Client: The target is a DNA-binding protein from the Bacillus cereus group.

Target sequence: MNIQLEPSDIDVIVETIVGKLYEKLAPQMVELIGDLMQPDELLDKQRVYKEVFNCTATTFEDLYYSRPDFPVFDPGVRPDGSKAKLRFSRKAIEKWIAENGKTRSELF

Starting nanobody, numbered sequentially: DVQLQESGGGLVQAGGSLRLSCAASGSISSLDAIGWWRQAPGKEREFVARIGRSGLTILADSVKGRFTISIDSAENTLALQMNRLKPEDTAVYYCFAYGDSSYWGQGTQVTVSS

Predicted complex (target, then binder):
Amino acid sequence: MNIQLEPSDIDVIVETIVGKLYEKLAPQMVELIGDLMQPDELLDKQRVYKEVFNCTATTFEDLYYSRPDFPVFDPGVRPDGSKAKLRFSRKAIEKWIAENGKTRSELF
Amino acid sequence: DVQLQESGGGLVQAGGSLRLSCAASGSISSLDAIGWWRQAPGKEREFVARIGRSGLTILADSVKGRFTISIDSAENTLALQMNRLKPEDTAVYYCFAYGDSSYWGQGTQVTVSS
């Protein structure tokens, strides 16, 4: 080796870089890990309006479900030919809520 | 299971009017919502209008003021009154409903000549 930094200089540089990277990435990584560790649920309509929106069926239908982009999971046709009931992904609905949220300045 | 059957499609001149109907085999009052989507050649399906259990109607911006959606509970039919039609309204119109599951009709062709 022709030129070497002092070991303490290298340690300080590495710790500083790792610390700054961690500060920038950790919030995003914590959110991603939380999403991966929390399993999704397929809900029926009653659980959606009671547990996710905390409202009545009529309020849910009028304000949220009526929207054409509201996420619905249609399982399709069962092996016996009958149509399966519609289900609702908790994570898809939560994402839909986040995407349709506005700050107060955006409302005007 | 609910079966949906559209009628009333056809050819109409621009500026004209057309009324689509959708007959349901089950009670419309048991559905969460019923409405219309359309698909023009080479395009994806586009929402047109729906009416919910409470009677609240929602129309796409492109048809507001020109189209009216209604339910005749006595005849168990959904109607779409289409006024001041434009060539860009040319599409296959599908009746659509939500209840315990989702249901689609076979579609009816609407063609608006310029």

Consultant: Every structure and binding outcome here is a computed prediction, and nothing has been measured.

Client: What does the binder edit L56Y do in CDR2?

Consultant: It is expected to hurt. Neither the starting design nor this mutant settles into a reliable pose, so contacts cannot say why.

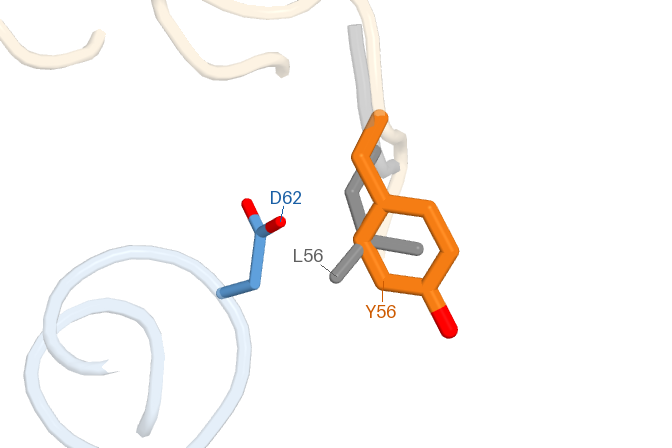
L56Y near target D62, with the old side chain gray, the new one orange and target residues blue. Only one of the repeated predictions is pictured each time, with dashes for its possible hydrogen bonds; only those that persist from model to model count as bonds in the text.

Client: And S101G, in CDR3?

Consultant: That is expected to hurt too. Glycine makes the loop more flexible, but with the pose still uncertain, the cause is unknown.

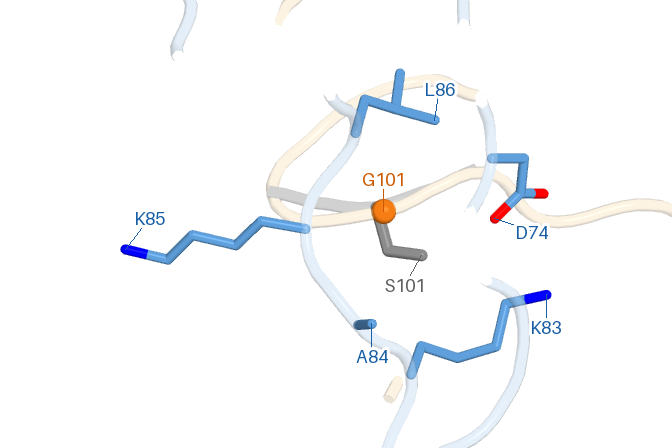
S101G with target D74 and K83 to L86.

Client: What about S54P and I58L in CDR2, with S101D?

Consultant: Together they are expected to hurt. No dependable pose emerges, and no single edit can be blamed.

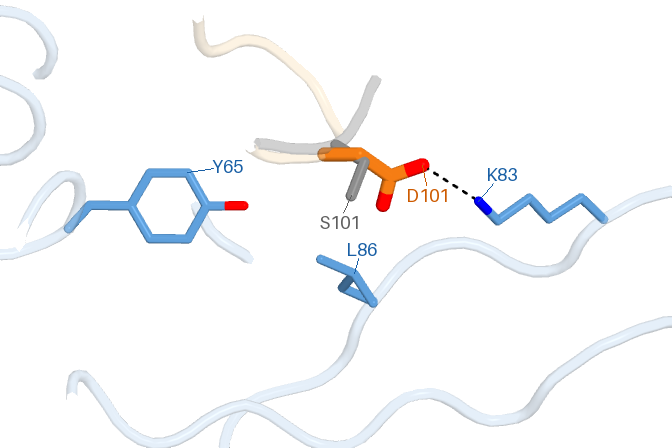
S101D with target Y65, K83 and L86, the old binder overlaid on the new pose.

Client: How does G99R fare in CDR3?

Consultant: Arginine there is expected to hurt. It adds bulk and positive charge, but has no trustworthy contacts to interpret.

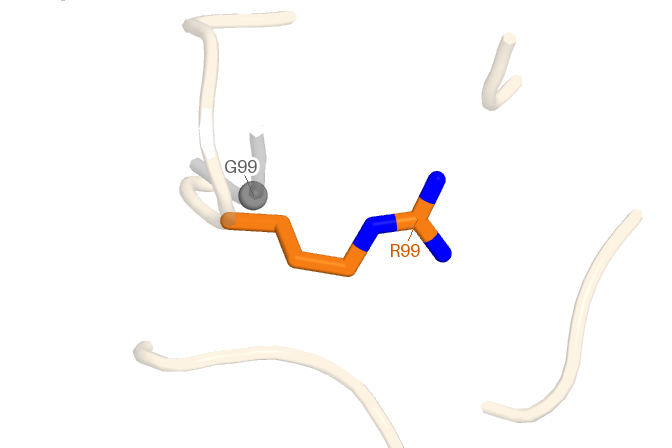
G99R, with no target residue close enough to draw.

Client: And Y103L, at the end of that loop?

Consultant: Trading the ring for leucine is expected to hurt. The binder's placement stays unresolved, and the starting design remains the current lead.

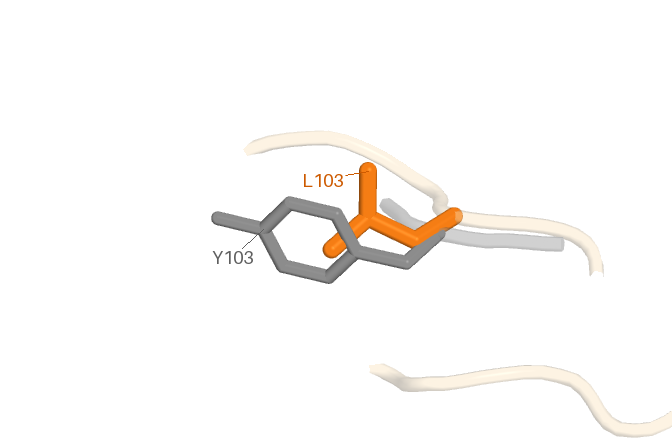
Y103L, the old binder overlaid on the new pose, with no target residue close enough to draw.

Client: What happens with its neighbor, S102E?

Consultant: This is expected to help, and the mutant becomes the current lead. A credible pose appears, with binder E102 resting against target L86 and hydrogen bonding through its backbone to target K83. Its charge sits near the target's negative D74, so charge matching is an unlikely explanation.

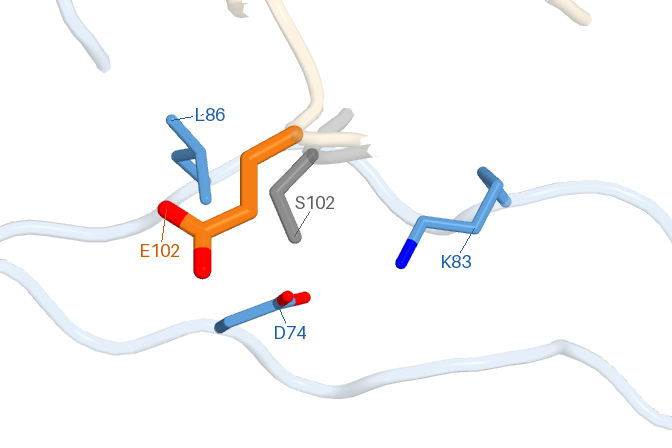
S102E with target D74, K83 and L86.

Client: Suppose CDR3 takes Y98L, G99D and Y103W together?

Consultant: The combination is expected to help, and the current lead takes all three. Binder Y98 hydrogen bonded to target E61 and lay against E61 and Y65, whereas leucine lies against Y65 and S66. The backbone hydrogen bond at binder position 99 switches from target K45 to Y65, and W103 keeps the tyrosine's contact with target K83.

Elsewhere, binder D32 settles against target E61 and Y65, binder R50 bonds to the backbone of target D62, and binder D1 leaves target K83. Closer packing around Y65 may be the benefit, but the credit cannot be divided.

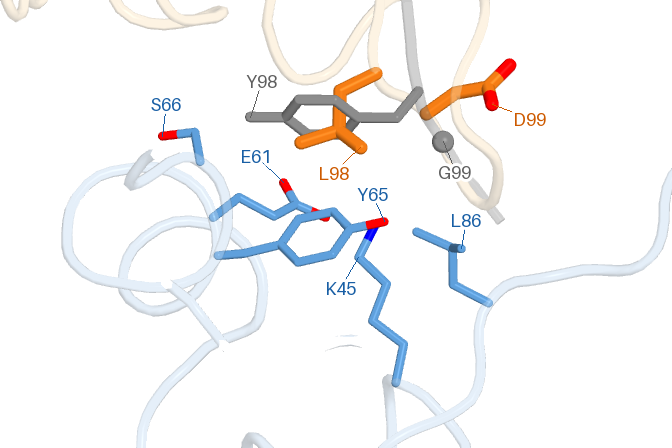
Y98L and G99D with target K45, E61, Y65, S66 and L86.

Client: What does R50W do in CDR2?

Consultant: It is expected to hurt. Arginine hydrogen bonds to the target's S66 side chain and the backbones of D62 and S66. Tryptophan retains only the S66 backbone bond while spreading over S66, R67 and P68, and binder L98 loses touch with S66. The added packing apparently fails to repay those losses.

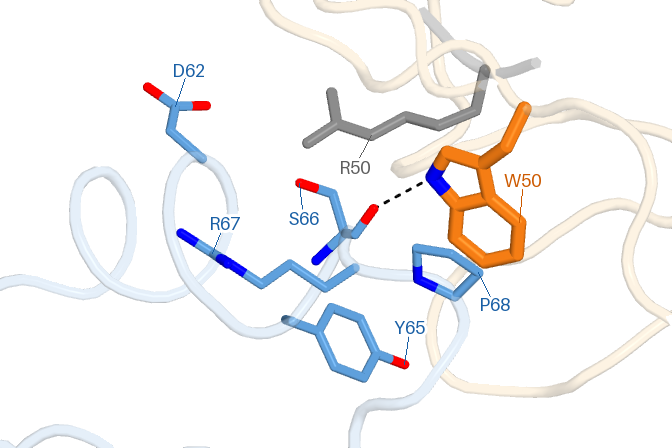
R50W with target D62 and Y65 to P68.

Client: And D32I, in CDR1?

Consultant: Isoleucine is expected to help, and joins the current lead. Aspartate formed a salt bridge with target K45 but also pressed against the negative E61. Isoleucine keeps the packing on target E61 and Y65 without that repulsion. This seems to outweigh losing both the bridge and the hydrogen bonds from binder R50 and S54 to target D62.

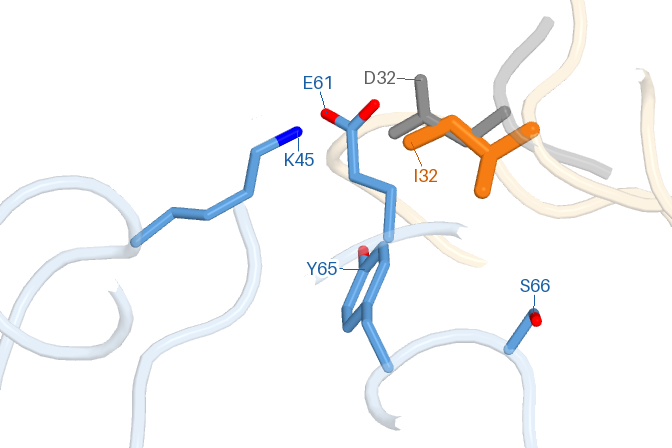
D32I with target K45, E61, Y65 and S66.

Client: How about D99F?

Consultant: The ring is expected to hurt. Either residue makes the backbone hydrogen bond to target Y65, and phenylalanine adds no packing. Binder S101 loses its bond to the backbone of target A84, perhaps because the loop shifts.

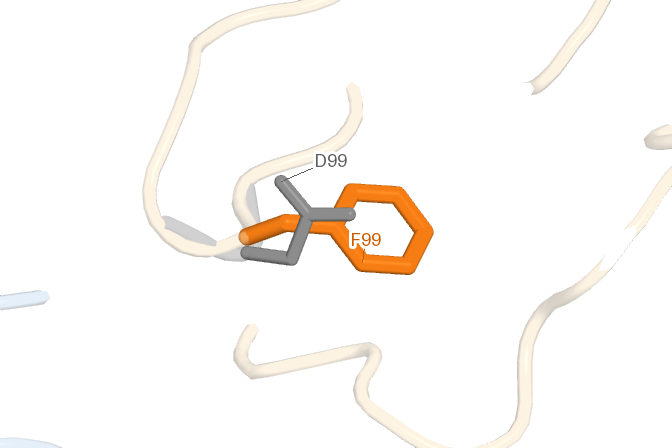
D99F, with no target residue close enough to draw.

Client: What about A33Y in CDR1?

Consultant: It is expected to hurt badly. Alanine only grazes target S66, and with tyrosine the binder no longer has a reliable pose. There is probably too little room for a ring.

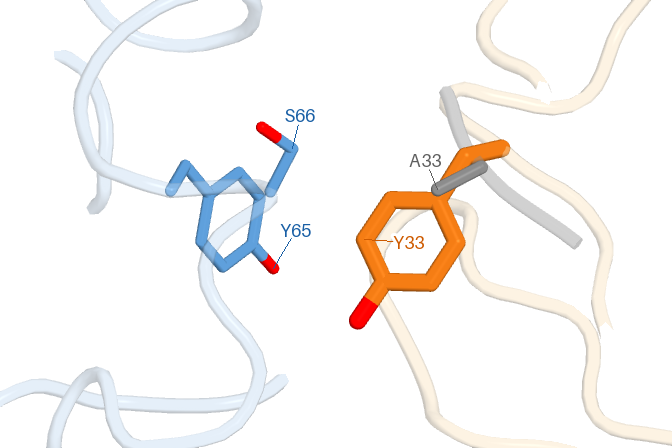
A33Y with target Y65 and S66.

Client: And L98A?

Consultant: This is also expected to hurt a great deal. Leucine touches target Y65 and S66, but alanine reaches only Y65, and binder D99 loses its backbone bond to Y65. Binder R50, S54 and I58 gain contacts with target Y65, D62 and S66, respectively, without making up the difference. Leucine's bulk may hold CDR3 in position.

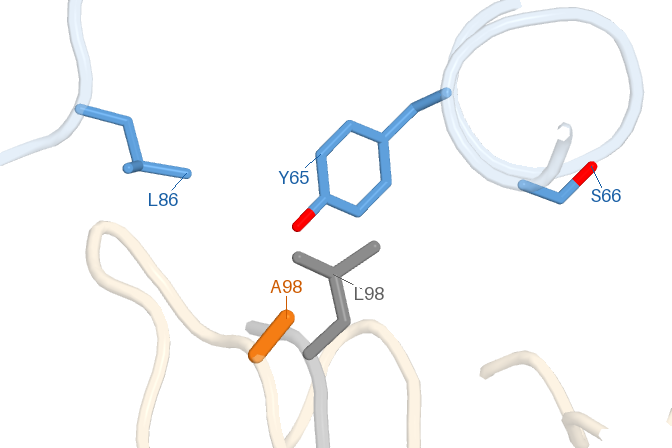
L98A with target Y65, S66 and L86.

Client: What comes of S101Y?

Consultant: The edit is expected to help, so the current lead adopts it. Serine touched target K83 and hydrogen bonded to the backbone of A84. Tyrosine gives up that bond and lies along K83, A84 and K85. Lysine side chains have long hydrocarbon stems, which plausibly suit an aromatic ring.

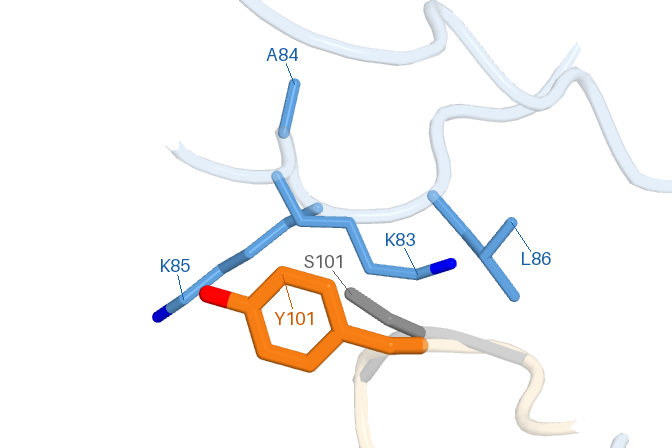
S101Y with target K83 to L86.

Client: What if position 102 reverts, with E102S?

Consultant: That is expected to make little difference, and the current lead keeps E102. Serine preserves the backbone bond to target K83 while shedding both the packing on L86 and the like charge near D74. Those effects may cancel. Glutamate's earlier advantage seems to depend on the surrounding sequence.

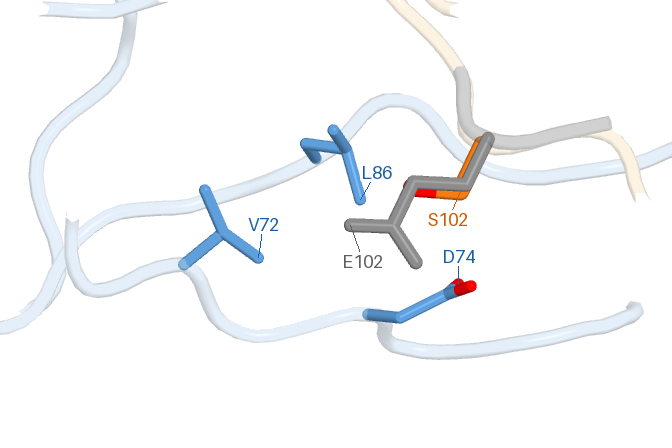
E102S with target V72, D74 and L86.

Client: And A33V?

Consultant: Valine is expected neither to help nor to hurt, so alanine stays. It sits more fully against target S66, but binder L98 loses its own contact there, which looks like an even trade.

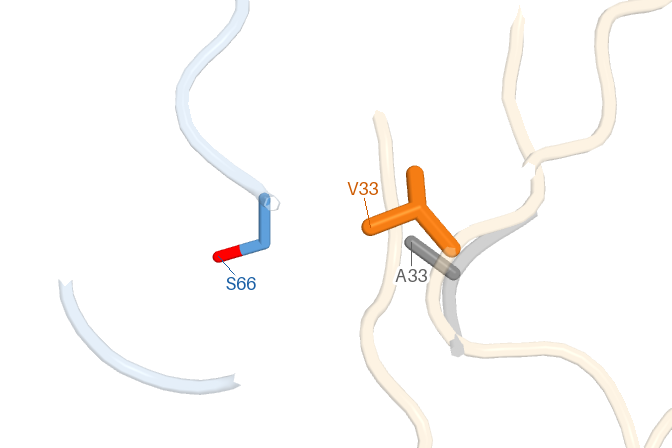
A33V with target S66.

Client: How does L98V compare with the current lead?

Consultant: It is expected to hurt. Valine keeps target Y65 but falls short of S66, even though binder R50 now packs there and binder D100 moves clear of the negative target E61. Since the previous mutant tolerated losing the same S66 contact, leucine's overall size and shape probably matter more.

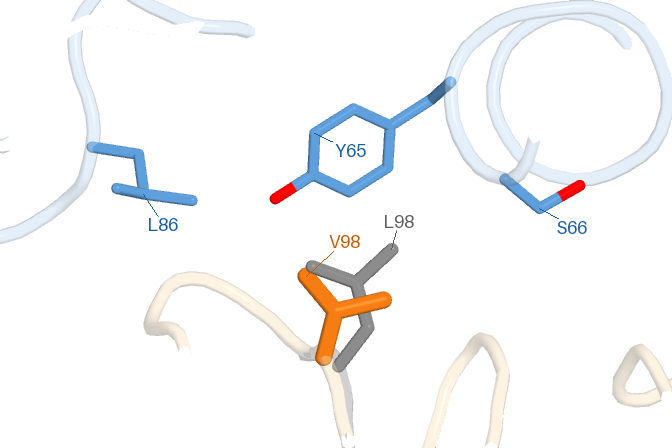
L98V with target Y65, S66 and L86.

Client: What about A33V combined with R50H, L56I and I58T?

Consultant: As a set they are expected to help, giving a new current lead. Binder V33 again takes over target S66 from L98. Histidine replaces arginine's hydrogen bond to S66 with packing on target P68. Binder position 56 has no consistent contact before or after, and 58 loses a faint touch on P68. Valine alone was neutral, which suggests the CDR2 edits contribute, though none is isolated.

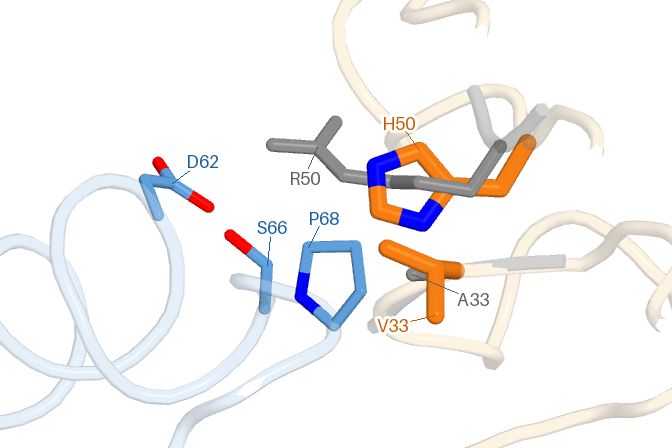
R50H and A33V with target D62, S66 and P68.

Client: And I32D in this setting?

Consultant: Restoring aspartate is expected to hurt. It keeps isoleucine's packing on target E61 and Y65 and regains the K45 salt bridge, but again puts like charge beside E61. Binder R53 loses its packing on E61 and its salt bridge to target D62, while binder H50 leaves target P68 for the S66 backbone. New contacts from binder S54 and I56 to D62 do not appear to compensate.

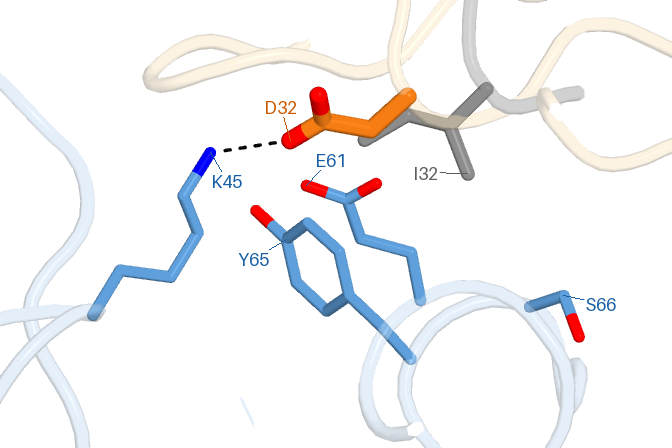
I32D with target K45, E61, Y65 and S66.

Client: What do R53A, D100G and Y101L do together?

Consultant: They are expected to hurt severely, and no convincing pose survives. In the current lead, binder R53 forms salt bridges with target E61 and D62. Binder D100 does so with target K45 and K85 and pairs backbones with L86, while Y101 covers K83 to K85. Losing charge pairing and ring packing together is a plausible cause, but each edit's share is unknown.

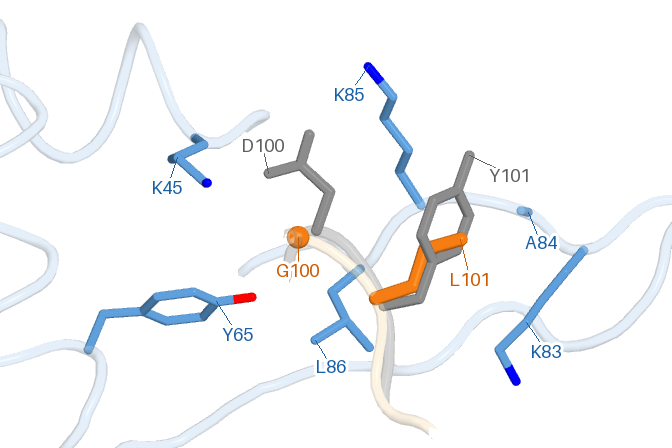
D100G and Y101L with target K45, Y65 and K83 to L86, the mutant overlaid on the earlier design's pose.

Client: Which design comes out best overall?

Consultant: The current lead, carrying D32I, A33V, R50H, L56I, I58T, Y98L, G99D, S101Y, S102E and Y103W. It has a confidently modelled interface and is predicted to bind far better than the start.

Final sequence: DVQLQESGGGLVQAGGSLRLSCAASGSISSLIVIGWWRQAPGKEREFVAHIGRSGITTLADSVKGRFTISIDSAENTLALQMNRLKPEDTAVYYCFALDDYEWWGQGTQVTVSS

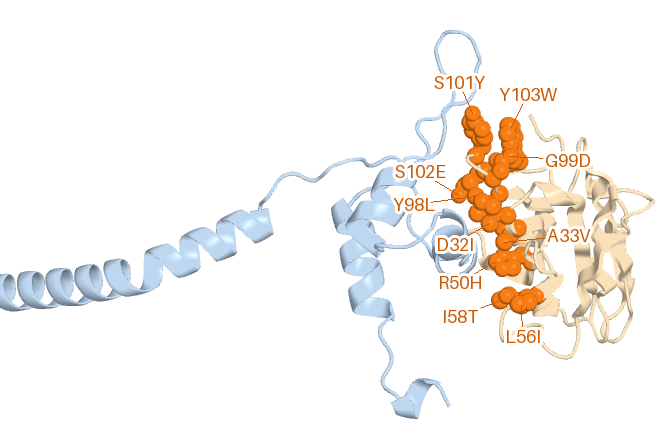
The final complex, with the target pale blue, the binder pale orange and side chains that differ from the start as orange spheres.

Client: So what does this target want from a binder?

Consultant: The predictions favor nonpolar side chains against the target helix bearing E61, Y65 and S66: isoleucine at binder position 32, leucine at 98, and alanine or valine at 33. Binder H50 and framework residues W37 and F47 gather around target P68.

Along the target's K83 to L86 loop, they favor tyrosine at binder position 101, with W103 also against K83. Binder positions 99, 100 and 102 supply backbone hydrogen bonds, and 102 accepts serine or glutamate once the rest is in place. The modelled charge pairs, binder R53 with target E61 and D62 and binder D100 with target K45 and K85, look worth keeping, though neither residue was changed alone.

In the binder, the predictions argue against aspartate at 32, shrinking L98, and tyrosine at 33, tryptophan at 50 or phenylalanine at 99.